Student: One loop of this target, an acetyltransferase from Actinomycetes, carries an aspartate between a glycine and a tyrosine. What kind of nanobody suits such a surface?

The target sequence is: MHALDPSALSHESVTFFTAREDGALLGCGALKEIDAQQGEIKSMRTISAARGRGVAALVLTRIVDVARQRRYERLCLETGTEHFFAPARRLYSRNGFTECEPFGDYLPDPNSVFMSRVLNAEG

The starting nanobody is: DVQLVESGGGLVQAGGSLRLSCAASGFTFSFYVMYWGRQAPGKGREWVSGINARGTKTAYASSVKGRFTISRDNAKNTLYLQMNNLKPEDTALYYCVKLKSGPRYYDLLDDKYAYWGQGTQVTVSS

Co-folded model of the target and the binder:
């Protein structure tokens, strides 16, 4: 299945997202289905020239919206432990993600930080 | 509250088989890595096996690899341990284990960082 709009594109349970300005790609991300209750955020990228402009936050907001529409109970992600990844960890924390145990197909890994956000939680 | 209830233990002759079960409640079982641990009489706790949340990757202590198989049924909130070719040194109290939320590197053998069930006794006679 192929489409030009990444939010409508699906391939093997993966939906791709882009952020563009005047047709130019500024950043991207993906939402992979883990199961009926969970999605995984993957492939978050922002081009160097667009850093510091809120591109990653915009893409993340779109991913969260789609995850809610799909009625996932939570969104999950894996990122790095090194200080190089600290900005990414702060972005996710600001957007309601907290550290969690490994999810899906992951096992504990000293180079990985796992984070999740509960969606539509009632209690 | 997290509850882990093990069953399926018993007395078996060396070379025999047993299948342990762990009924889990108080958390969304399918979200979490799960483990089996054991404690032989007069000895400390030891890790036996682990399985990722989806059930697609497993790990085993060297002493049981090839003889024990961990599995899970996420629809039934149940963890299993199939134990084949049992040996007297496998005699122990067997526990289902879930890590608590917290630091990225934690010791599952320490109650501070893990929930351990009540255990089910496995006794292997020679």
């Amino acid at each position: 299945m192929h489409a030009l709009d990444p939010s409508a594109l699906s391939h093997e349970s993966v939906t791709f997202f882009t952020a563009r300005e005047d047709g130019a790609l500024l950043g991207c991300g993906a939402l992979k289905e883990i199961d009926a209750q969970q999605g995984e955020i993957k492939s978050m990228r922002t081009i160097s020239a667009a850093r510091g402009r809120g591109v990653a936050a915009l893409v993340l907001t779109r991913i969260v919206d789609v995850a809610r529409q799909r009625r996932y109970e939570r969104l999950c992600l894996e990122t790095g432990t090194e200080h190089f990844f600290a900005p990414a960890r702060r972005l996710y924390s600001r957007n309601g993600f907290t550290e969690c145990e490994p999810f899906g197909d992951y096992l504990p890994d000293p180079n990985s930080v796992f984070m999740s956000r509960v969606l539509n939680a009632e209690g | 509250d997290v509850q882990l209830v093990e069953s399926g233990g018993g007395l078996v002759q060396a070379g025999g088989s047993l299948r342990l079960s762990c009924a889990a409640s108080g958390f969304t079982f399918s979200f979490y890595v799960m483990y089996w641990g054991r404690q032989a009489p007069g000895k400390g706790r030891e890790w036996v096996s682990g399985i990722n949340a989806r059930g697609t990757k497993t790990a085993y202590a060297s002493s049981v690899k090839g003889r024990f198989t961990i599995s899970r049924d996420n629809a039934k909130n149940t963890l299993y341990l199939q134990m084949n070719n049992l040996k007297p040194e496998d005699t122990a109290l067997y526990y289902c284990v879930k890590l608590k939320s917290g630091p990225r590197y934690y010791d599952l053998l320490d109650d501070k960082y893990a929930y351990w069930g009540q255990g089910t006794q496995v006794t292997v006679s020679s």

Tutor: We can compare each variant with the template, meaning the best design so far, numbering residues sequentially along each chain. All structures and binding outcomes here are computational estimates, with no measurement behind them.

Student: What do N52Y in the binder's CDR2 and S101N and R104Y in its CDR3 do?

Tutor: Together they are predicted to be deleterious. They add two aromatic rings and remove a positive charge, but neither the start nor this variant has a reliable placement on the target, so contacts cannot explain the result.

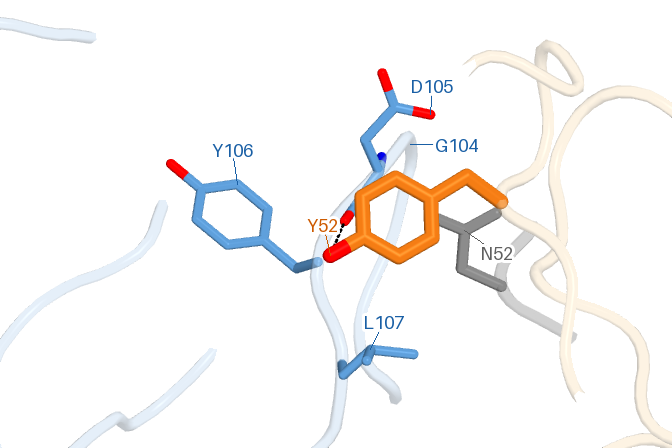
N52Y is shown near target Gly104, Asp105, Tyr106 and Leu107, with the old side chain gray, the new one orange and target residues blue. The close-ups each come from a single predicted structure, whose polar contacts are dashed; the text counts only contacts that most of the models share.

Student: How about T56H with K57R?

Tutor: This CDR2 pair is predicted to destabilize the complex. Position 56 grows and position 57 stays positive, though what either faces is uncertain.

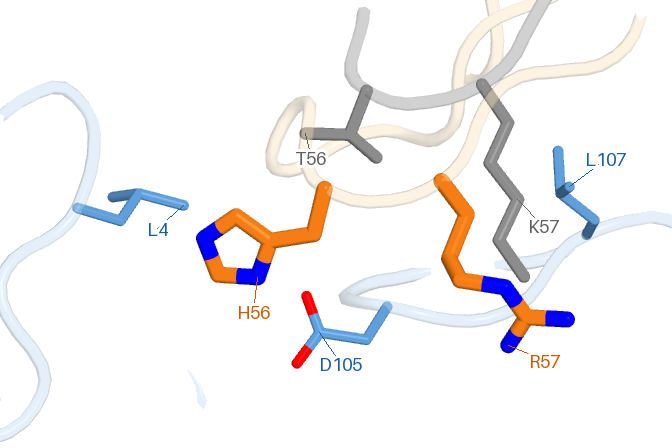
T56H and K57R appear with target Leu4, Asp105 and Leu107.

Student: And K57P with Y105F?

Tutor: The predicted effect is deleterious. Proline restricts the CDR2 backbone and phenylalanine removes a CDR3 hydroxyl, but without a dependable pose neither can be blamed.

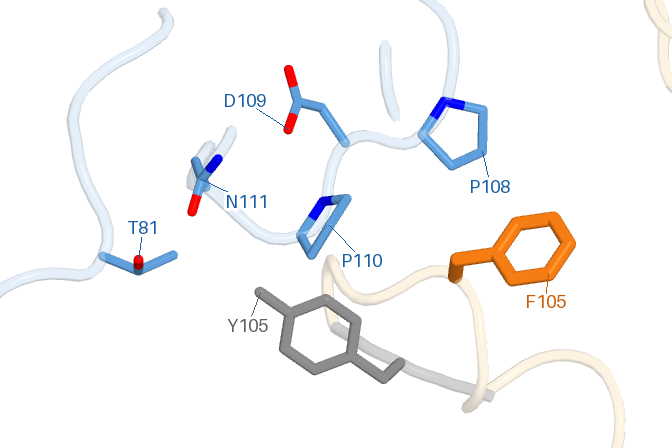
Y105F is shown with target Thr81 and Pro108 through Asn111.

Student: What happens with R54S and Y106V?

Tutor: They are predicted to destabilize the complex. Both side chains shrink and CDR2 loses a charge, while the binding geometry remains unresolved.

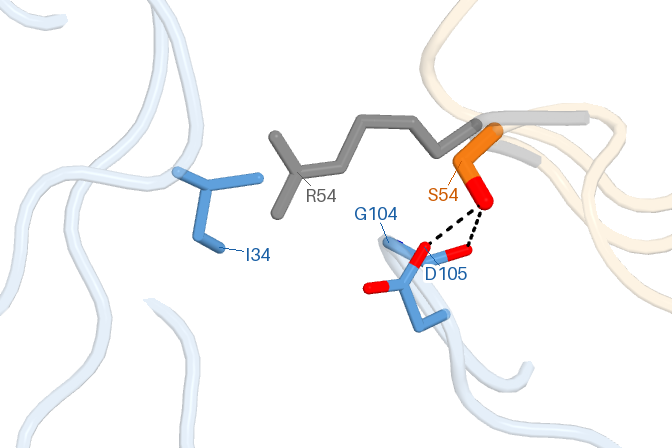
R54S is drawn beside target Ile34, Gly104 and Asp105.

Student: What about N52G, A53L and L99V?

Tutor: That combination is predicted to be deleterious. It moves bulk along CDR2 and shortens a hydrophobic side chain in CDR3, with no trustworthy contacts to interpret.

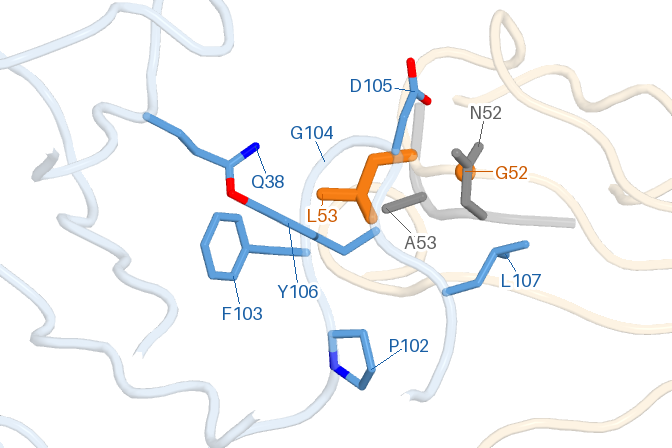
N52G and A53L appear with target Gln38 and Pro102 through Leu107.

Student: Suppose the mutations are R54Y, T56H and Y105L?

Tutor: A less stable complex is predicted. CDR2 gains rings and CDR3 loses one, yet the nanobody still finds no convincing orientation.

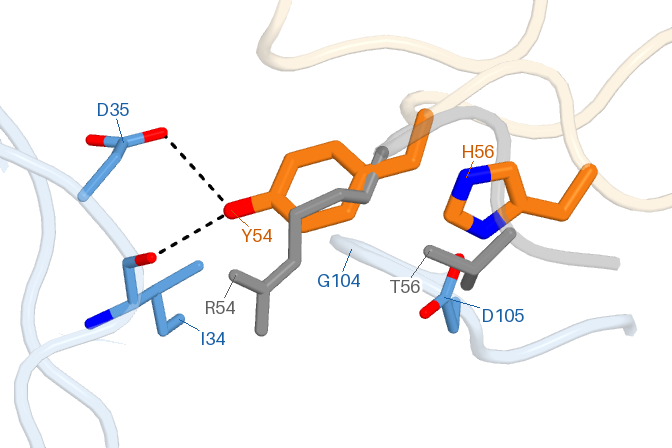
R54Y and T56H are shown near target Ile34, Asp35, Gly104 and Asp105.

Student: How do S30L and V33S in CDR1 fare?

Tutor: They are predicted to be deleterious, so the start remains the template. Polar and hydrophobic character trade places within the loop, but the pose is too uncertain to suggest a cause.

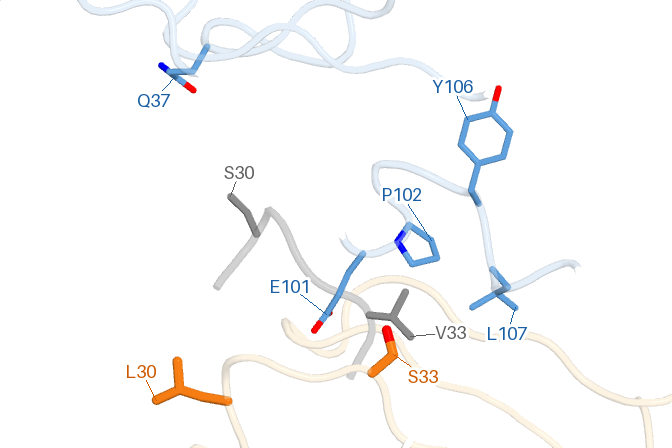
S30L and V33S are drawn with target Gln37, Glu101, Pro102, Tyr106 and Leu107.

Student: And F31W with Y35F, also in CDR1?

Tutor: This pair is predicted to be beneficial, and it becomes the template. Where there was no reliable pose, there is now a readable interface. Binder Trp31 lies against target Gln38, Glu73 and Arg74, with a hydrogen bond to Gln37 and a backbone hydrogen bond to Arg74. Binder Phe35 only grazes target Pro108.

A broad indole ring can cover the carbon portions of long polar side chains, so tryptophan plausibly provides an anchor. Because the mutations arrive together, however, their contributions cannot be separated.

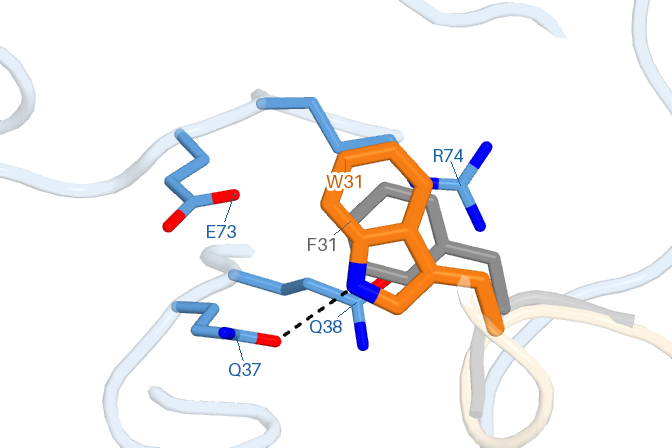
F31W is shown among target Gln37, Gln38, Glu73 and Arg74.

Student: What do N52S, K57N and D111S do on that template?

Tutor: They are predicted to stabilize the complex, and all three are carried forward. Binder Asn52 contacts target Asp105 and Leu107 and hydrogen bonds to the Asp105 backbone; the smaller Ser52 keeps only the packing against Asp105. Binder Asn57 now supplies a bond to that backbone while resting on target Leu107, as the lysine does before it. Binder Thr56 also gains contact with Asp105.

Shorter polar side chains may let CDR2 fit this loop more closely. Binder position 111 has no persistent contact in either form, though losing a negative charge could help against an acidic site.

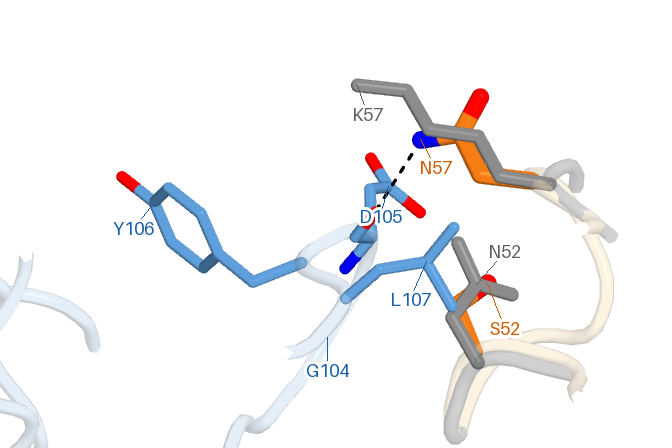
N52S and K57N appear along target Gly104, Asp105, Tyr106 and Leu107.

Student: What about A53S, L99T and P103K?

Tutor: The set is predicted to be deleterious. Binder Ser53 keeps alanine's backbone pairing with target Gly104 and adds a hydrogen bond there, but gives up packing against Phe103 and Gly104. Binder Thr99 likewise trades leucine's packing on target Glu101 for a hydrogen bond. Binder position 103 shifts its faint contact from target Glu99 to Cys100, and binder Arg104 comes to rest on target Glu99.

Polar groups must shed water to form new bonds, so these may not repay the lost packing.

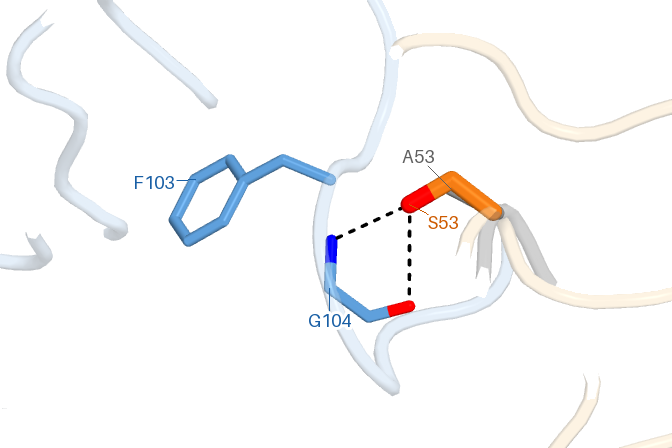
A53S is drawn next to target Phe103 and Gly104.

Student: How does the variant with G50Y, R54K and S101G compare?

Tutor: It is predicted to destabilize the complex severely. Binder Arg54 forms a salt bridge with target Asp105 and leans on Ile34. Lysine loses both interactions despite having the same charge, although it still contacts target Gly104 and Asp105. Binder Tyr50 presses on target Leu107 and Pro108, where glycine only brushes Leu107, and binder Gly101 gains a backbone hydrogen bond to target Glu101.

The pose also shifts, and binder Val33, Phe35 and Thr56 lose their packing. The tyrosine may wedge the surfaces apart, the lost salt bridge may matter, or both.

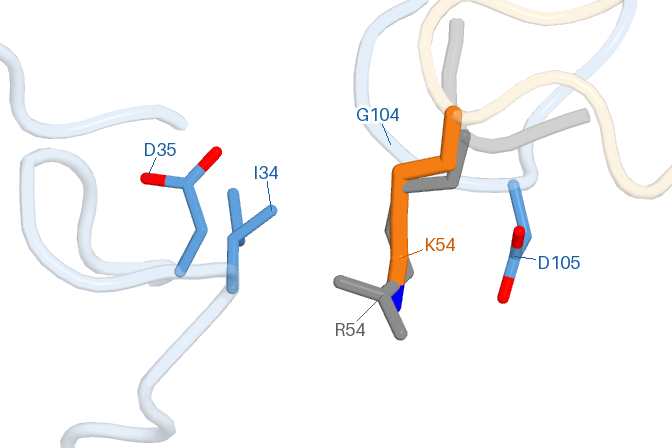
R54K is shown with target Ile34, Asp35, Gly104 and Asp105.

Student: And F35D with G102R?

Tutor: These are predicted to be strongly deleterious. In the template, binder Phe35 sits against target Pro108 and binder Gly102 skims target Glu101; the variant has no credible pose at all. Aspartate is probably a poor substitute for an aromatic ring against proline, and arginine may crowd a place suited to glycine.

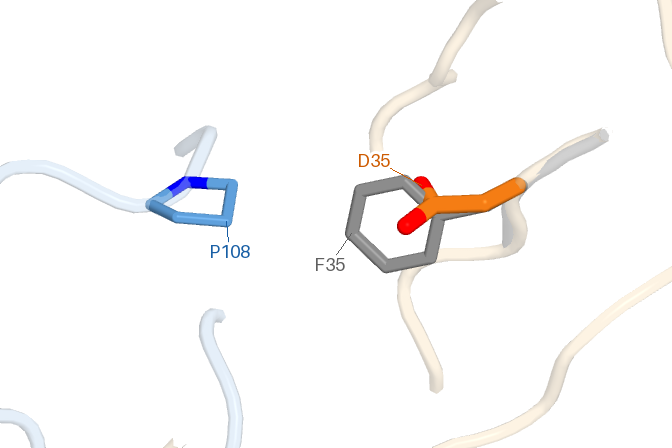
F35D appears beside target Pro108, with the variant laid onto the template's pose.

Student: What comes of P103L and Y105V?

Tutor: They are predicted to be neutral, and the template stays. Binder position 103 loses a marginal contact with target Glu99, which binder Arg104 now packs against, while position 105 has no lasting contact either way. Both mutated positions seem peripheral.

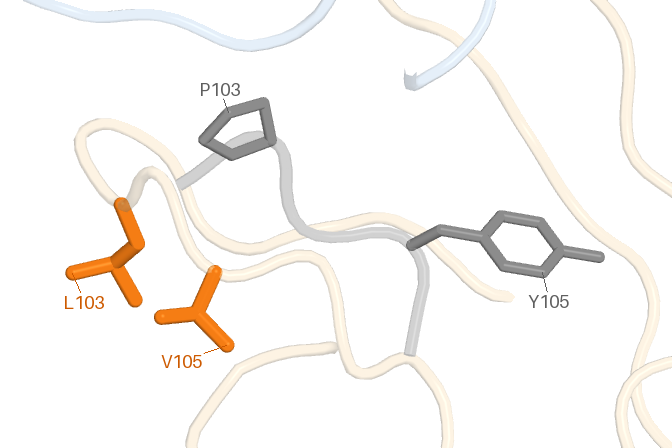
P103L and Y105V are shown with the old binder laid onto the new pose and no target residue close enough to draw.

Student: What about Y32S with I51M?

Tutor: The prediction is beneficial, and both join the template. Binder Tyr32 packs against target Glu101, whereas Ser32 hydrogen bonds to it, and a small hydroxyl donor may suit that carboxylate better than a bulky ring. Binder position 51 only grazes target Leu107 as either residue, and binder Ala53 loses its packing on target Phe103. Serine offers the more visible explanation, but methionine's effect is not isolated.

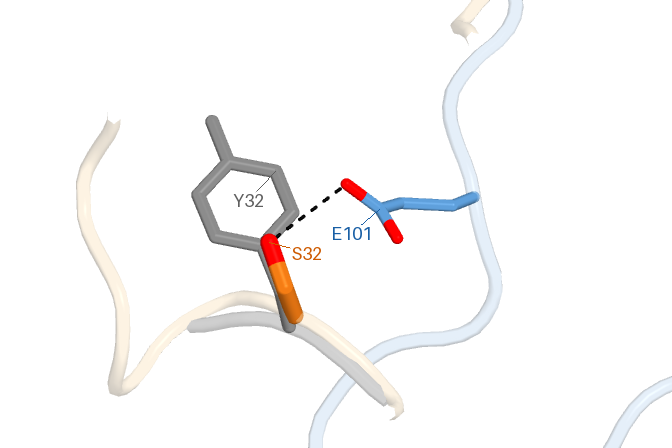
Y32S is drawn with target Glu101.

Student: How do S101P and R104G fare?

Tutor: Their predicted effect is neutral, so neither is kept. Binder Arg104 lies against target Thr81 and Val113 and makes a backbone hydrogen bond to Glu99, but it also sits near the positive charge of target Arg89. Glycine gives up all of this, so lost contacts and relieved repulsion may cancel. Binder Pro101 adds just a light touch on target Glu99.

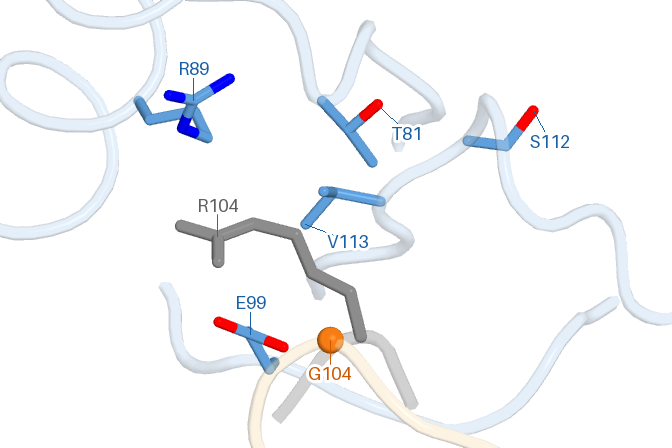
R104G appears with target Thr81, Arg89, Glu99, Ser112 and Val113.

Student: And L99E with Y106G?

Tutor: This pair is predicted to destabilize the complex greatly. Binder position 99 still lies against target Glu101, but now brings its own negative charge, which probably causes repulsion. Elsewhere, binder Trp31 loses its packing on target Glu73, as does binder Ala53 on target Gly104. Binder position 106 has no steady contact before or after, although glycine could loosen CDR3.

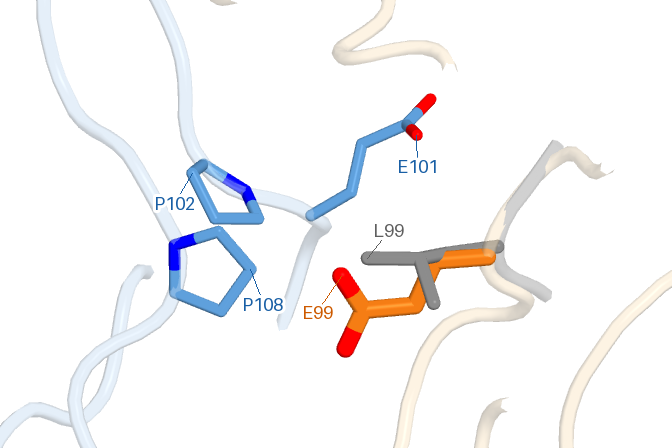
L99E is shown near target Glu101, Pro102 and Pro108.

Student: What does S101P do alongside Y105G?

Tutor: The variant is predicted to be neutral, leaving the template unchanged. Neither binder position holds a consistent contact with the target before or after, which fits their apparent tolerance here.

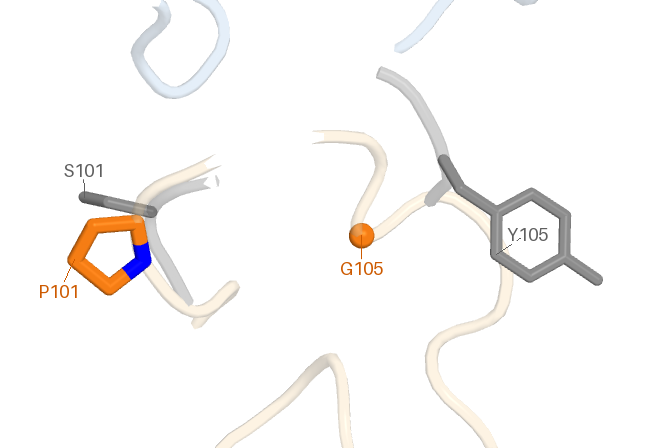
S101P and Y105G are drawn with the old binder laid onto the new pose and no target residue near enough to show.

Student: Which design is best overall?

Tutor: It is the one carrying F31W, Y32S, Y35F, I51M, N52S, K57N and D111S. Together these are predicted to stabilize the complex greatly relative to the start, although confidence in the modelled interface is only moderate.

Its sequence is: DVQLVESGGGLVQAGGSLRLSCAASGFTFSWSVMFWGRQAPGKGREWVSGMSARGTNTAYASSVKGRFTISRDNAKNTLYLQMNNLKPEDTALYYCVKLKSGPRYYDLLDSKYAYWGQGTQVTVSS

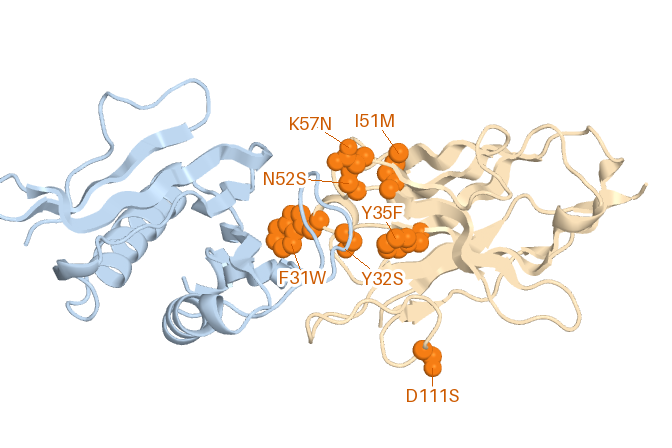
The whole final complex has the target in pale blue, the binder in pale orange and side chains that differ from the start as orange spheres.

Student: So what does this target want from a binder?

Tutor: The predictions favor an interface carried largely by CDR1 and CDR2, though individual roles are inferred from grouped mutations. In CDR1, that means a large aromatic at 31 against target Gln38, Glu73 and Arg74, plus hydrophobic Val33 and Phe35 on target Pro102 and Pro108, respectively.

In CDR2, they favor compact polar residues at 52, 56 and 57 around target Asp105. Binder Ala53 and Arg54 pair with the backbone of target Gly104, and the arginine supplies the salt bridge to Asp105. Target Glu101 is best met by a hydrogen bond from binder Ser32, a salt bridge from Lys98 and packing from Leu99.

Binder positions 101 and 103 through 105 appear more forgiving. The changes to avoid are those found in the variants predicted to fare worst, particularly an acid at 35 or 99, bulk at 50 or 102, and loss of the arginine at 54.